# Reshaping a nanobody against Micromonospora ribokinase

Ribokinase is the enzyme that phosphorylates ribose. The target here comes from Micromonospora and may be just one domain of the protein.

Target sequence: MLGRHHDDPTVAARELRKLGPRAAVVTAGPRGAAYSDADDTVLVPAQQVNVINTSGAGDTFLGTLAARLAHQFPLFHAVADGVAAATNFVRSGKQQ

The site combines a helical face running from Phe76 to Asn88, strand residues including Val42, Val44 and Pro45, and neighboring loops. The binder is a 112-residue nanobody.

Starting design: EVQLVESGGGLVQAGGSLRLSCVASGIITDNNFLAWYRQPPGNERDWVATILRRKIAYADSVKGRFTVSRDNAKNTLYLQMNSLEPEDTATYYCWDQIYDIWGQGTLVTVSS

Folding the sequences together gives this model.
């Protein structure tokens, strides 16, 4: 079974990690974000939502990630918080 | 709509053990990012433990004493709490990242 495609964010994250860092994160827009480290590569999924404008979603993801890391959360948890926050942002922004 | 319901809280003496459960109304798989938080009386919610696939992490204050696990067949997340201390007294909440939802919480009181 070939579960991977050319633009698979999990493949991208795994390849980036091989370049040296202990972990890699690749954002994938409405699909969420891929996280890879020495133990595993996973897609942290986002709830599927339909929005016209995603402006600011990336900033929301990164801001949430940075805040969680500053509070000593592990990276994979911080990524999951970031995905959730970005999803809520695009959903809330649409409703503003 | 997915709902989360925590249970298993109660009064326990210091040094004792409790096992908390969080039952989801929807299907839980290995791809669900699930976490436990706790809110001590009069304080903000603190992170306790997280599980995604085989990746598990704990707050430093609970490492070695608490164990998170899940049973996908029962749509249930567990928190086994051993060697409990009075500072573990809190309302414990589970969180599902996909839906960004919380349970209503279960109160754990640890007496000396």
């Amino acid at each position: 079974m070939l579960g991977r495609h050319h633009d698979d964010p999990t493949v991208a994250a795994r390849e980036l990690r091989k370049l040296g860092p202990r972990a890699a994160v690749v954002t994938a827009g409405p699909r969420g974000a891929a996280y890879s480290d020495a133990d595993d590569t996973v897609l942290v999924p986002a709830q599927q939502v339909n929005v016209i404008n995603t402006s600011g979603a990336g900033d929301t993801f990164l801001g949430t990630l940075a805040a969680r890391l500053a509070h000593q959360f592990p990276l994979f948890h911080a990524v999951a918080d970031g995905v959730a926050a970005a999803t809520n942002f695009v959903r809330s922004g649409k409703q503003q | 709509e997915v709902q989360l319901v925590e249970s298993g809280g109660g009064l326990v003496q210091a040094g004792g053990s409790l096992r908390l459960s969080c039952v989801a109304s929807g299907i839980i798989t290995d791809n669900n990012f699930l976490a436990w938080y706790r809110q001590p009386p009069g304080n903000e919610r603190d992170w306790v433990a997280t599980i995604l696939r085989r990746k598990i992490a704990y707050a430093d204050s609970v490492k070695g004493r608490f164990t998170v696990s899940r049973d996908n067949a029962k749509n249930t997340l567990y928190l086994q709490m051993n060697s409990l201390e009075p500072e573990d007294t809190a309302t414990y909440y589970c969180w599902d990242q996909i839906y960004d939802i919380w349970g209503q919480g279960t109160l754990v009181t640890v007496s000396s």

Residues are numbered sequentially along each chain, not by an antibody scheme. All structures and binding outcomes here are computed predictions, not measurements. Each trial is compared with the baseline, the best design so far. At first that is the starting design, which the model cannot place reliably on the target.

## F33Y

This replacement adds a hydroxyl to Phe33 in the binder's CDR1, which has no established contacts. Does it compromise predicted binding?

Yes, it does. The variant also lacks a reliable pose, so contacts cannot explain the loss.

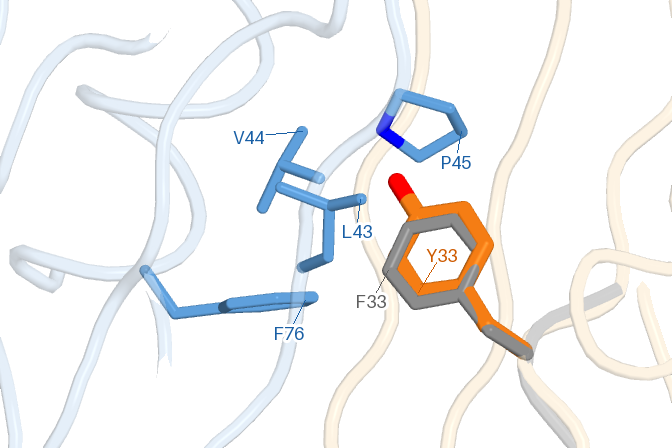
F33Y near target Val44, Pro45 and Phe76, with the old binder laid onto the new pose (old side chain gray, new orange, target blue). Here and below, any dashes link polar atoms that lie close in one sampled model; a bond that most other predictions lack is treated as absent in the text.

## T50A/L52P/R54D

In CDR2, also without established contacts, Thr50 loses its hydroxyl, Leu52 becomes proline and Arg54 reverses charge. Does this variant enhance predicted binding?

No, it reduces it, and the placement stays uncertain. Proline might constrain the loop awkwardly, but any of the three could be responsible.

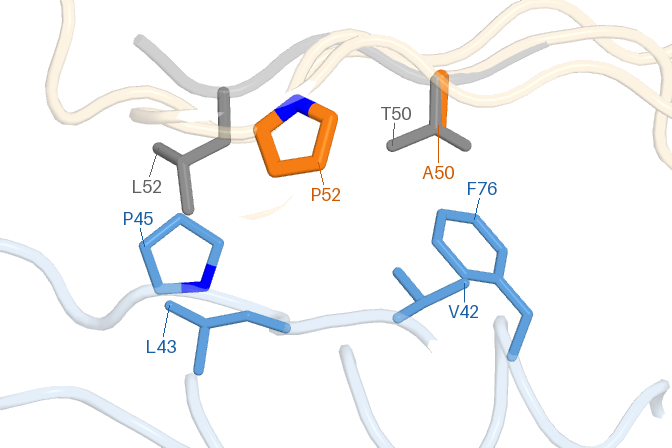
L52P and T50A near target Val42, Pro45 and Phe76, with the old binder laid onto the new pose.

## N31D/F33L/I98K

Asn31 turns acidic and Phe33 shrinks in CDR1, while Ile98 in CDR3 turns basic. None has a known partner. Is the predicted effect beneficial, detrimental or neutral?

It is about neutral. The model still finds no dependable pose, and the replacements are dropped.

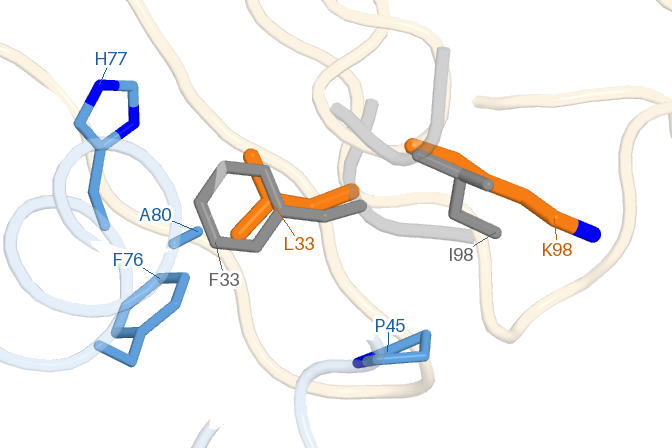
F33L and I98K with target Pro45, Phe76, His77 and Ala80.

## L52F

Leu52 in CDR2, still with no defined contacts, becomes aromatic. Does that do anything to predicted binding?

Not really. The larger hydrophobic side chain does not settle the binder, so the starting design remains the baseline.

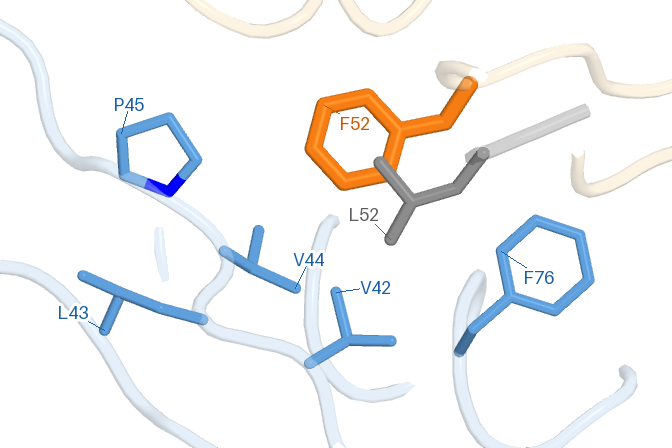
L52F with target Val42, Val44, Pro45 and Phe76.

## F33L/I98L/Y99F

Phe33 and Ile98 become leucines, and Tyr99 in CDR3 loses its hydroxyl. None has assigned contacts. Is this predicted to strengthen or weaken binding?

It is predicted to strengthen it greatly, and a credible pose appears. Leu33 nestles against the target's Val44, Phe76 and Ala80. Leu98 lies along target Pro45, Ala46 and Gln47, and Phe99 also meets Gln47.

The leucines plausibly suit these largely nonpolar surfaces. F33L brought no gain alongside N31D/I98K, so its partners seem to matter. All three replacements enter the baseline.

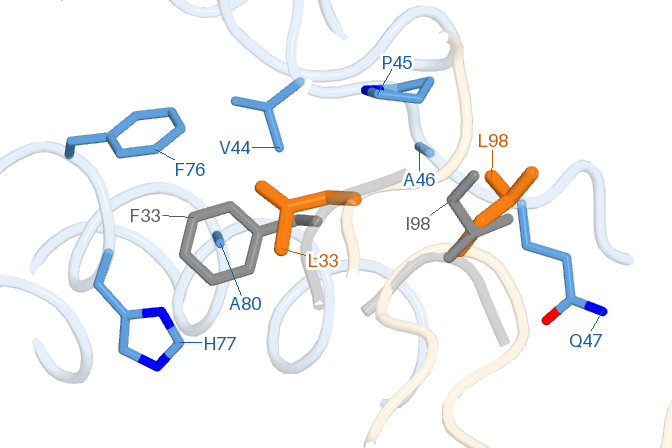
F33L and I98L with target Val44, Pro45, Ala46, Gln47, Phe76 and Ala80.

## Q97H

Gln97 in CDR3 hydrogen-bonds to the backbone of target Pro45 and touches Ala80. Does histidine here compromise predicted binding?

No, it improves it, and His97 is carried forward. It keeps both interactions and adds packing against target Val44 and Pro45, probably because a flat ring fills the space between strand and helix while still offering a hydrogen bond.

Nearby, the binder's Leu33 trades target Val44 for His77, its Asn31 and Tyr37 reach Pro45 and Phe73 respectively, and its Trp47 lets go of His77.

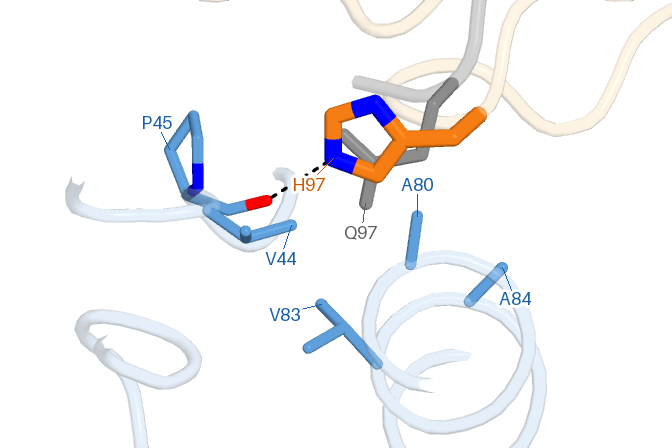
Q97H with target Val44, Pro45, Ala80 and Val83.

## N31W/K55Y/A57K

The binder's Asn31 touches target Pro45. In CDR2, Lys55 forms a salt bridge with target Asp37 and leans on Tyr35 and Phe76, while Ala57 sits against Pro74 and Phe76. Does this variant enhance predicted binding?

No, it reduces it sharply, and the pose becomes unreliable. Losing the salt bridge, forcing lysine into a snug nonpolar spot and enlarging residue 31 could each contribute.

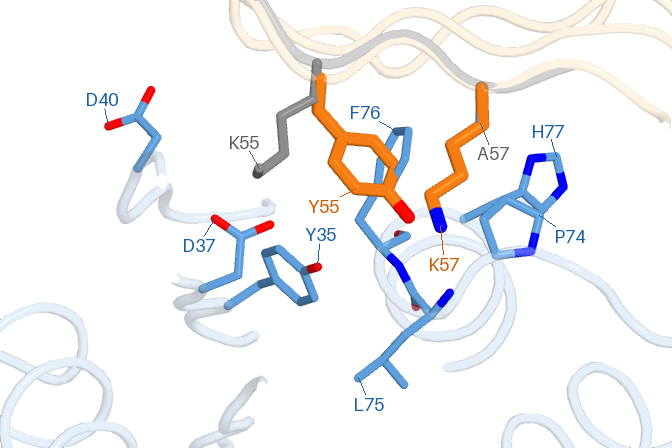
K55Y and A57K near target Tyr35, Asp37, Pro74 and Phe76, with the variant laid onto the earlier design's pose.

## F99Y

The binder's Phe99 rests against target Gln47, and this replacement restores its original hydroxyl. Is the predicted effect beneficial, detrimental or neutral?

Roughly neutral, so Phe99 stays. Tyr99 only grazes target Gln47 and Arg91. That suggests the earlier leap owed more to the two leucines than to Y99F.

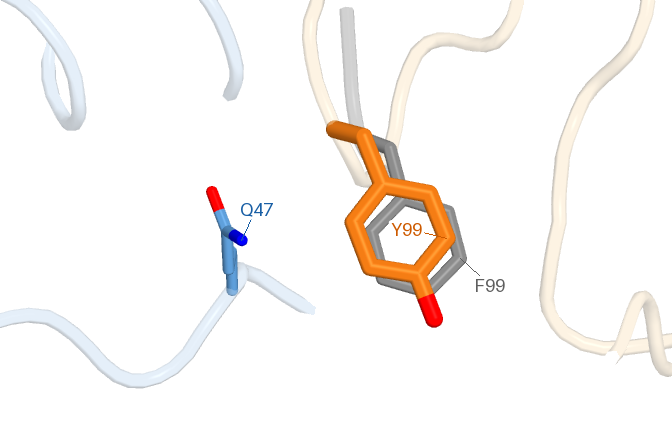
F99Y with target Gln47.

## K55R

The binder's Lys55 pairs with target Asp37 and contacts Tyr35 and Phe76. Does arginine do anything to predicted binding?

Very little, and lysine stays. Arg55 keeps those contacts and adds a salt bridge and a backbone hydrogen bond to target Asp40. Either positive side chain seems adequate, perhaps because extra polar bonds must compete with water.

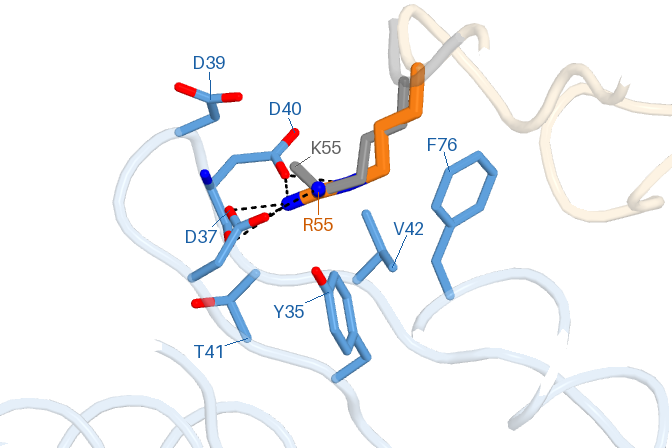
K55R with target Tyr35, Asp37, Asp40 and Phe76.

## N31Y/A35W/F99P

The binder's Asn31 meets target Pro45, its Ala35 in CDR1 just brushes His77, and its Phe99 touches Gln47. Are these replacements predicted to strengthen or weaken binding?

They are predicted to weaken it greatly. Tyr31 still meets Pro45 and Trp35 presses on target His77 and Ala80, but Pro99 has no lasting contact. The binder's Trp47 regains His77, while Leu33 loses Phe76 and His77 and Tyr37 loses Phe73. The bulky tryptophan may crowd its neighbors off the helix, though it is not tested alone.

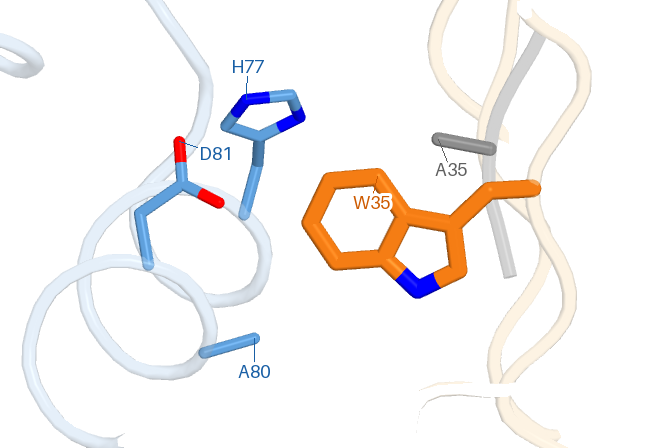
A35W with target His77, Ala80 and Asp81.

## I56A/L98Y/F99Y

Ile56 in CDR2 skims target Phe76, Leu98 covers Pro45 through Gln47, and Phe99 touches Gln47. Do these replacements compromise predicted binding?

No, they improve it, and all three join the baseline. Tyr98 covers the same stretch, while Ala56 and Tyr99 make only glancing contact. The binder's Lys55 gains a salt bridge to target Asp39 and leaves Tyr35, and its Asp100 loses a hydrogen bond to Asn88. A smaller residue 56 may let CDR2 settle differently, but the contacts do not single out a cause.

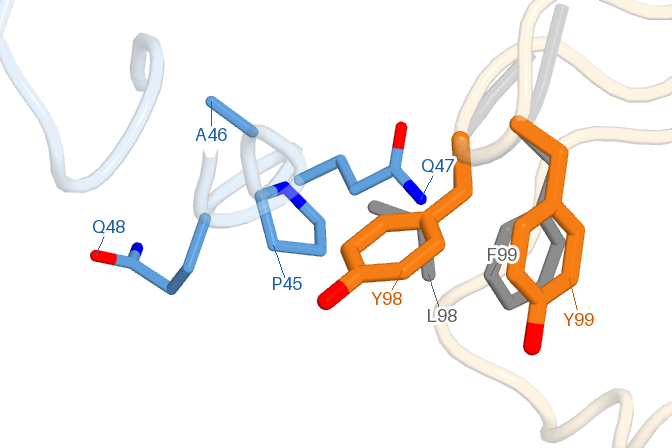
L98Y and F99Y with target Pro45, Ala46, Gln47 and Gln48.

## N31L/T50N/Y98F

The binder's Asn31 touches target Pro45, and Tyr98 spans Pro45 through Gln47. Thr50 fits against target Phe76 and His77, hydrogen-bonding to the latter. Does this variant enhance predicted binding?

No, it reduces it severely, leaving no trustworthy pose. Y98F is the mildest change chemically, so suspicion falls on the other two. Asparagine may be unable to reproduce threonine's mix of close packing and hydrogen bonding.

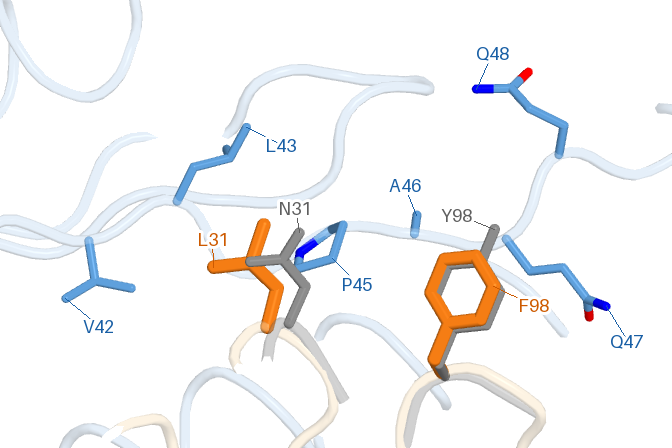
Y98F and N31L with target Val42, Pro45, Ala46 and Gln47.

## Y98L

The binder's Tyr98, lying along target Pro45, Ala46 and Gln47, returns to leucine. Is the predicted effect beneficial, detrimental or neutral?

About neutral, so Tyr98 stays. Leucine covers the same residues, although the binder's Leu33 loses target His77. The ring appears dispensable. Since F99Y was also neutral, this points tentatively to I56A as a source of the gain from I56A/L98Y/F99Y.

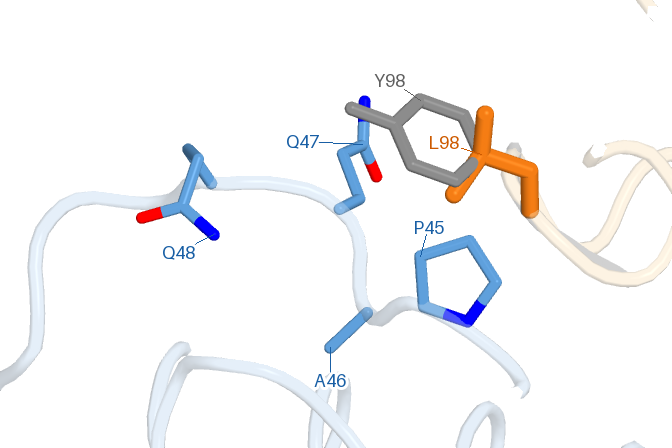
Y98L with target Pro45, Ala46, Gln47 and Gln48.

## D100I

Asp100 in CDR3 touches target Ala84. Does a hydrophobic replacement do anything to predicted binding?

Not appreciably, and Asp100 is kept. Ile100 reaches target Ala84, Thr87 and Asn88, and the binder's Trp47 picks up His77, but its Trp95 loses His77 and Asp81. The gains and losses may cancel.

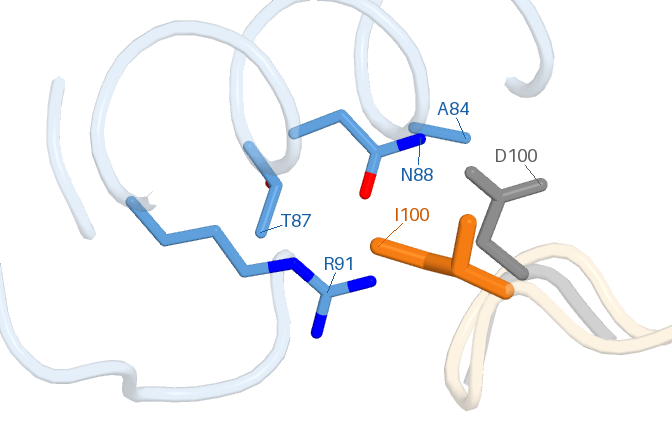
D100I with target Ala84, Thr87, Asn88 and Arg91.

## N31W/T50N/Y98Q

The binder's Asn31 and Tyr98 both meet target Pro45, with Tyr98 extending to Gln47, while Thr50 holds Phe76 and His77. Is this set predicted to strengthen or weaken binding?

It is predicted to weaken it greatly, and the binder's placement becomes uncertain. Glutamine offers less nonpolar surface at 98. A larger residue 31 and Asn50 also recur from earlier losses, so the cause stays unresolved.

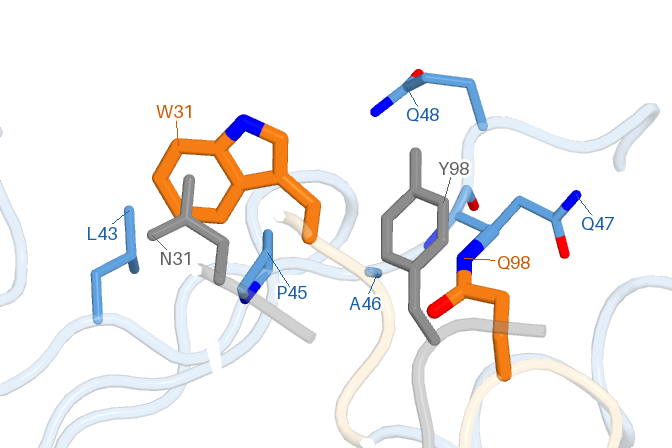
Y98Q and N31W with target Leu43, Pro45, Ala46 and Gln47.

## I51L/W95N/Y98V

Ile51 in CDR2 lightly touches target Phe76. In CDR3, Trp95 lies against target His77 and Asp81, and Tyr98 covers Pro45 through Gln47. Do these replacements compromise predicted binding?

Yes, badly, and no dependable pose remains. Removing tryptophan's broad ring from the helix is a plausible cause, and valine may be too short at 98, but neither is isolated.

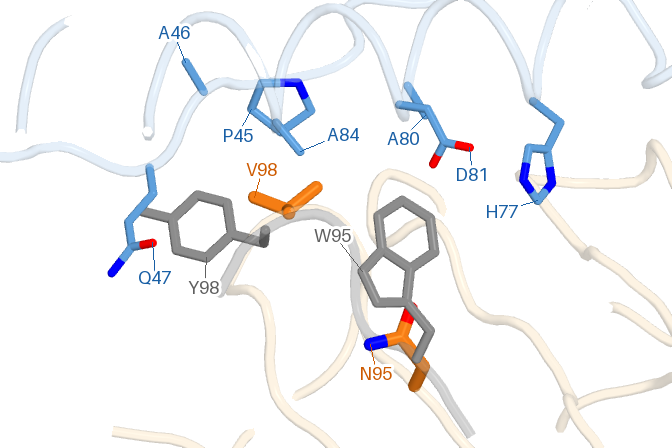
Y98V and W95N with target Pro45, Gln47, His77 and Asp81.

## What this target wants from a binder

The best design carries F33L/I56A/Q97H/I98Y relative to the start, with Tyr99 restored. It has a confidently modeled interface and far better predicted binding than the starting design.

Final design: EVQLVESGGGLVQAGGSLRLSCVASGIITDNNLLAWYRQPPGNERDWVATILRRKAAYADSVKGRFTVSRDNAKNTLYLQMNSLEPEDTATYYCWDHYYDIWGQGTLVTVSS

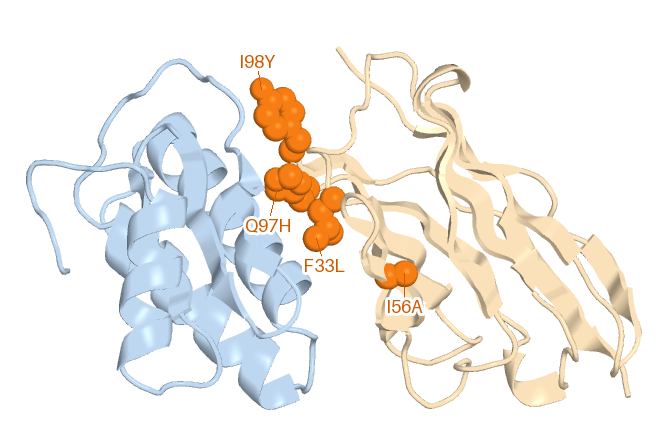
The whole final complex, with the target pale blue, the binder pale orange and side chains that differ from the start as orange spheres.

The predictions favor close, mostly nonpolar coverage of the target's Phe76, His77 and Ala80. The binder's Leu33 contacts all three, with Thr50, Leu52, Ala57 and Trp95 around it. Thr50 and framework Tyr37 hydrogen-bond to target His77, and framework Trp47 covers Phe73 and Pro74.

Along the target's strand, they favor histidine at binder position 97, which combines packing with a hydrogen bond to the Pro45 backbone and is the one gain from a single replacement. Position 98 suits leucine or tyrosine. Position 55 takes lysine or arginine, facing the acidic patch of target Asp37, Asp39 and Asp40, and alanine beside it at 56 may help. Binder positions 99 and 100 tolerate the single replacements tried.

The predictions disfavor variants that put bulk at binder positions 31, 35 or 57, replace Thr50 or Trp95, or remove the charge at 55, though all of that evidence comes from combined replacements. Extra contacts alone, as with Arg55 and Ile100, do not guarantee stronger predicted binding.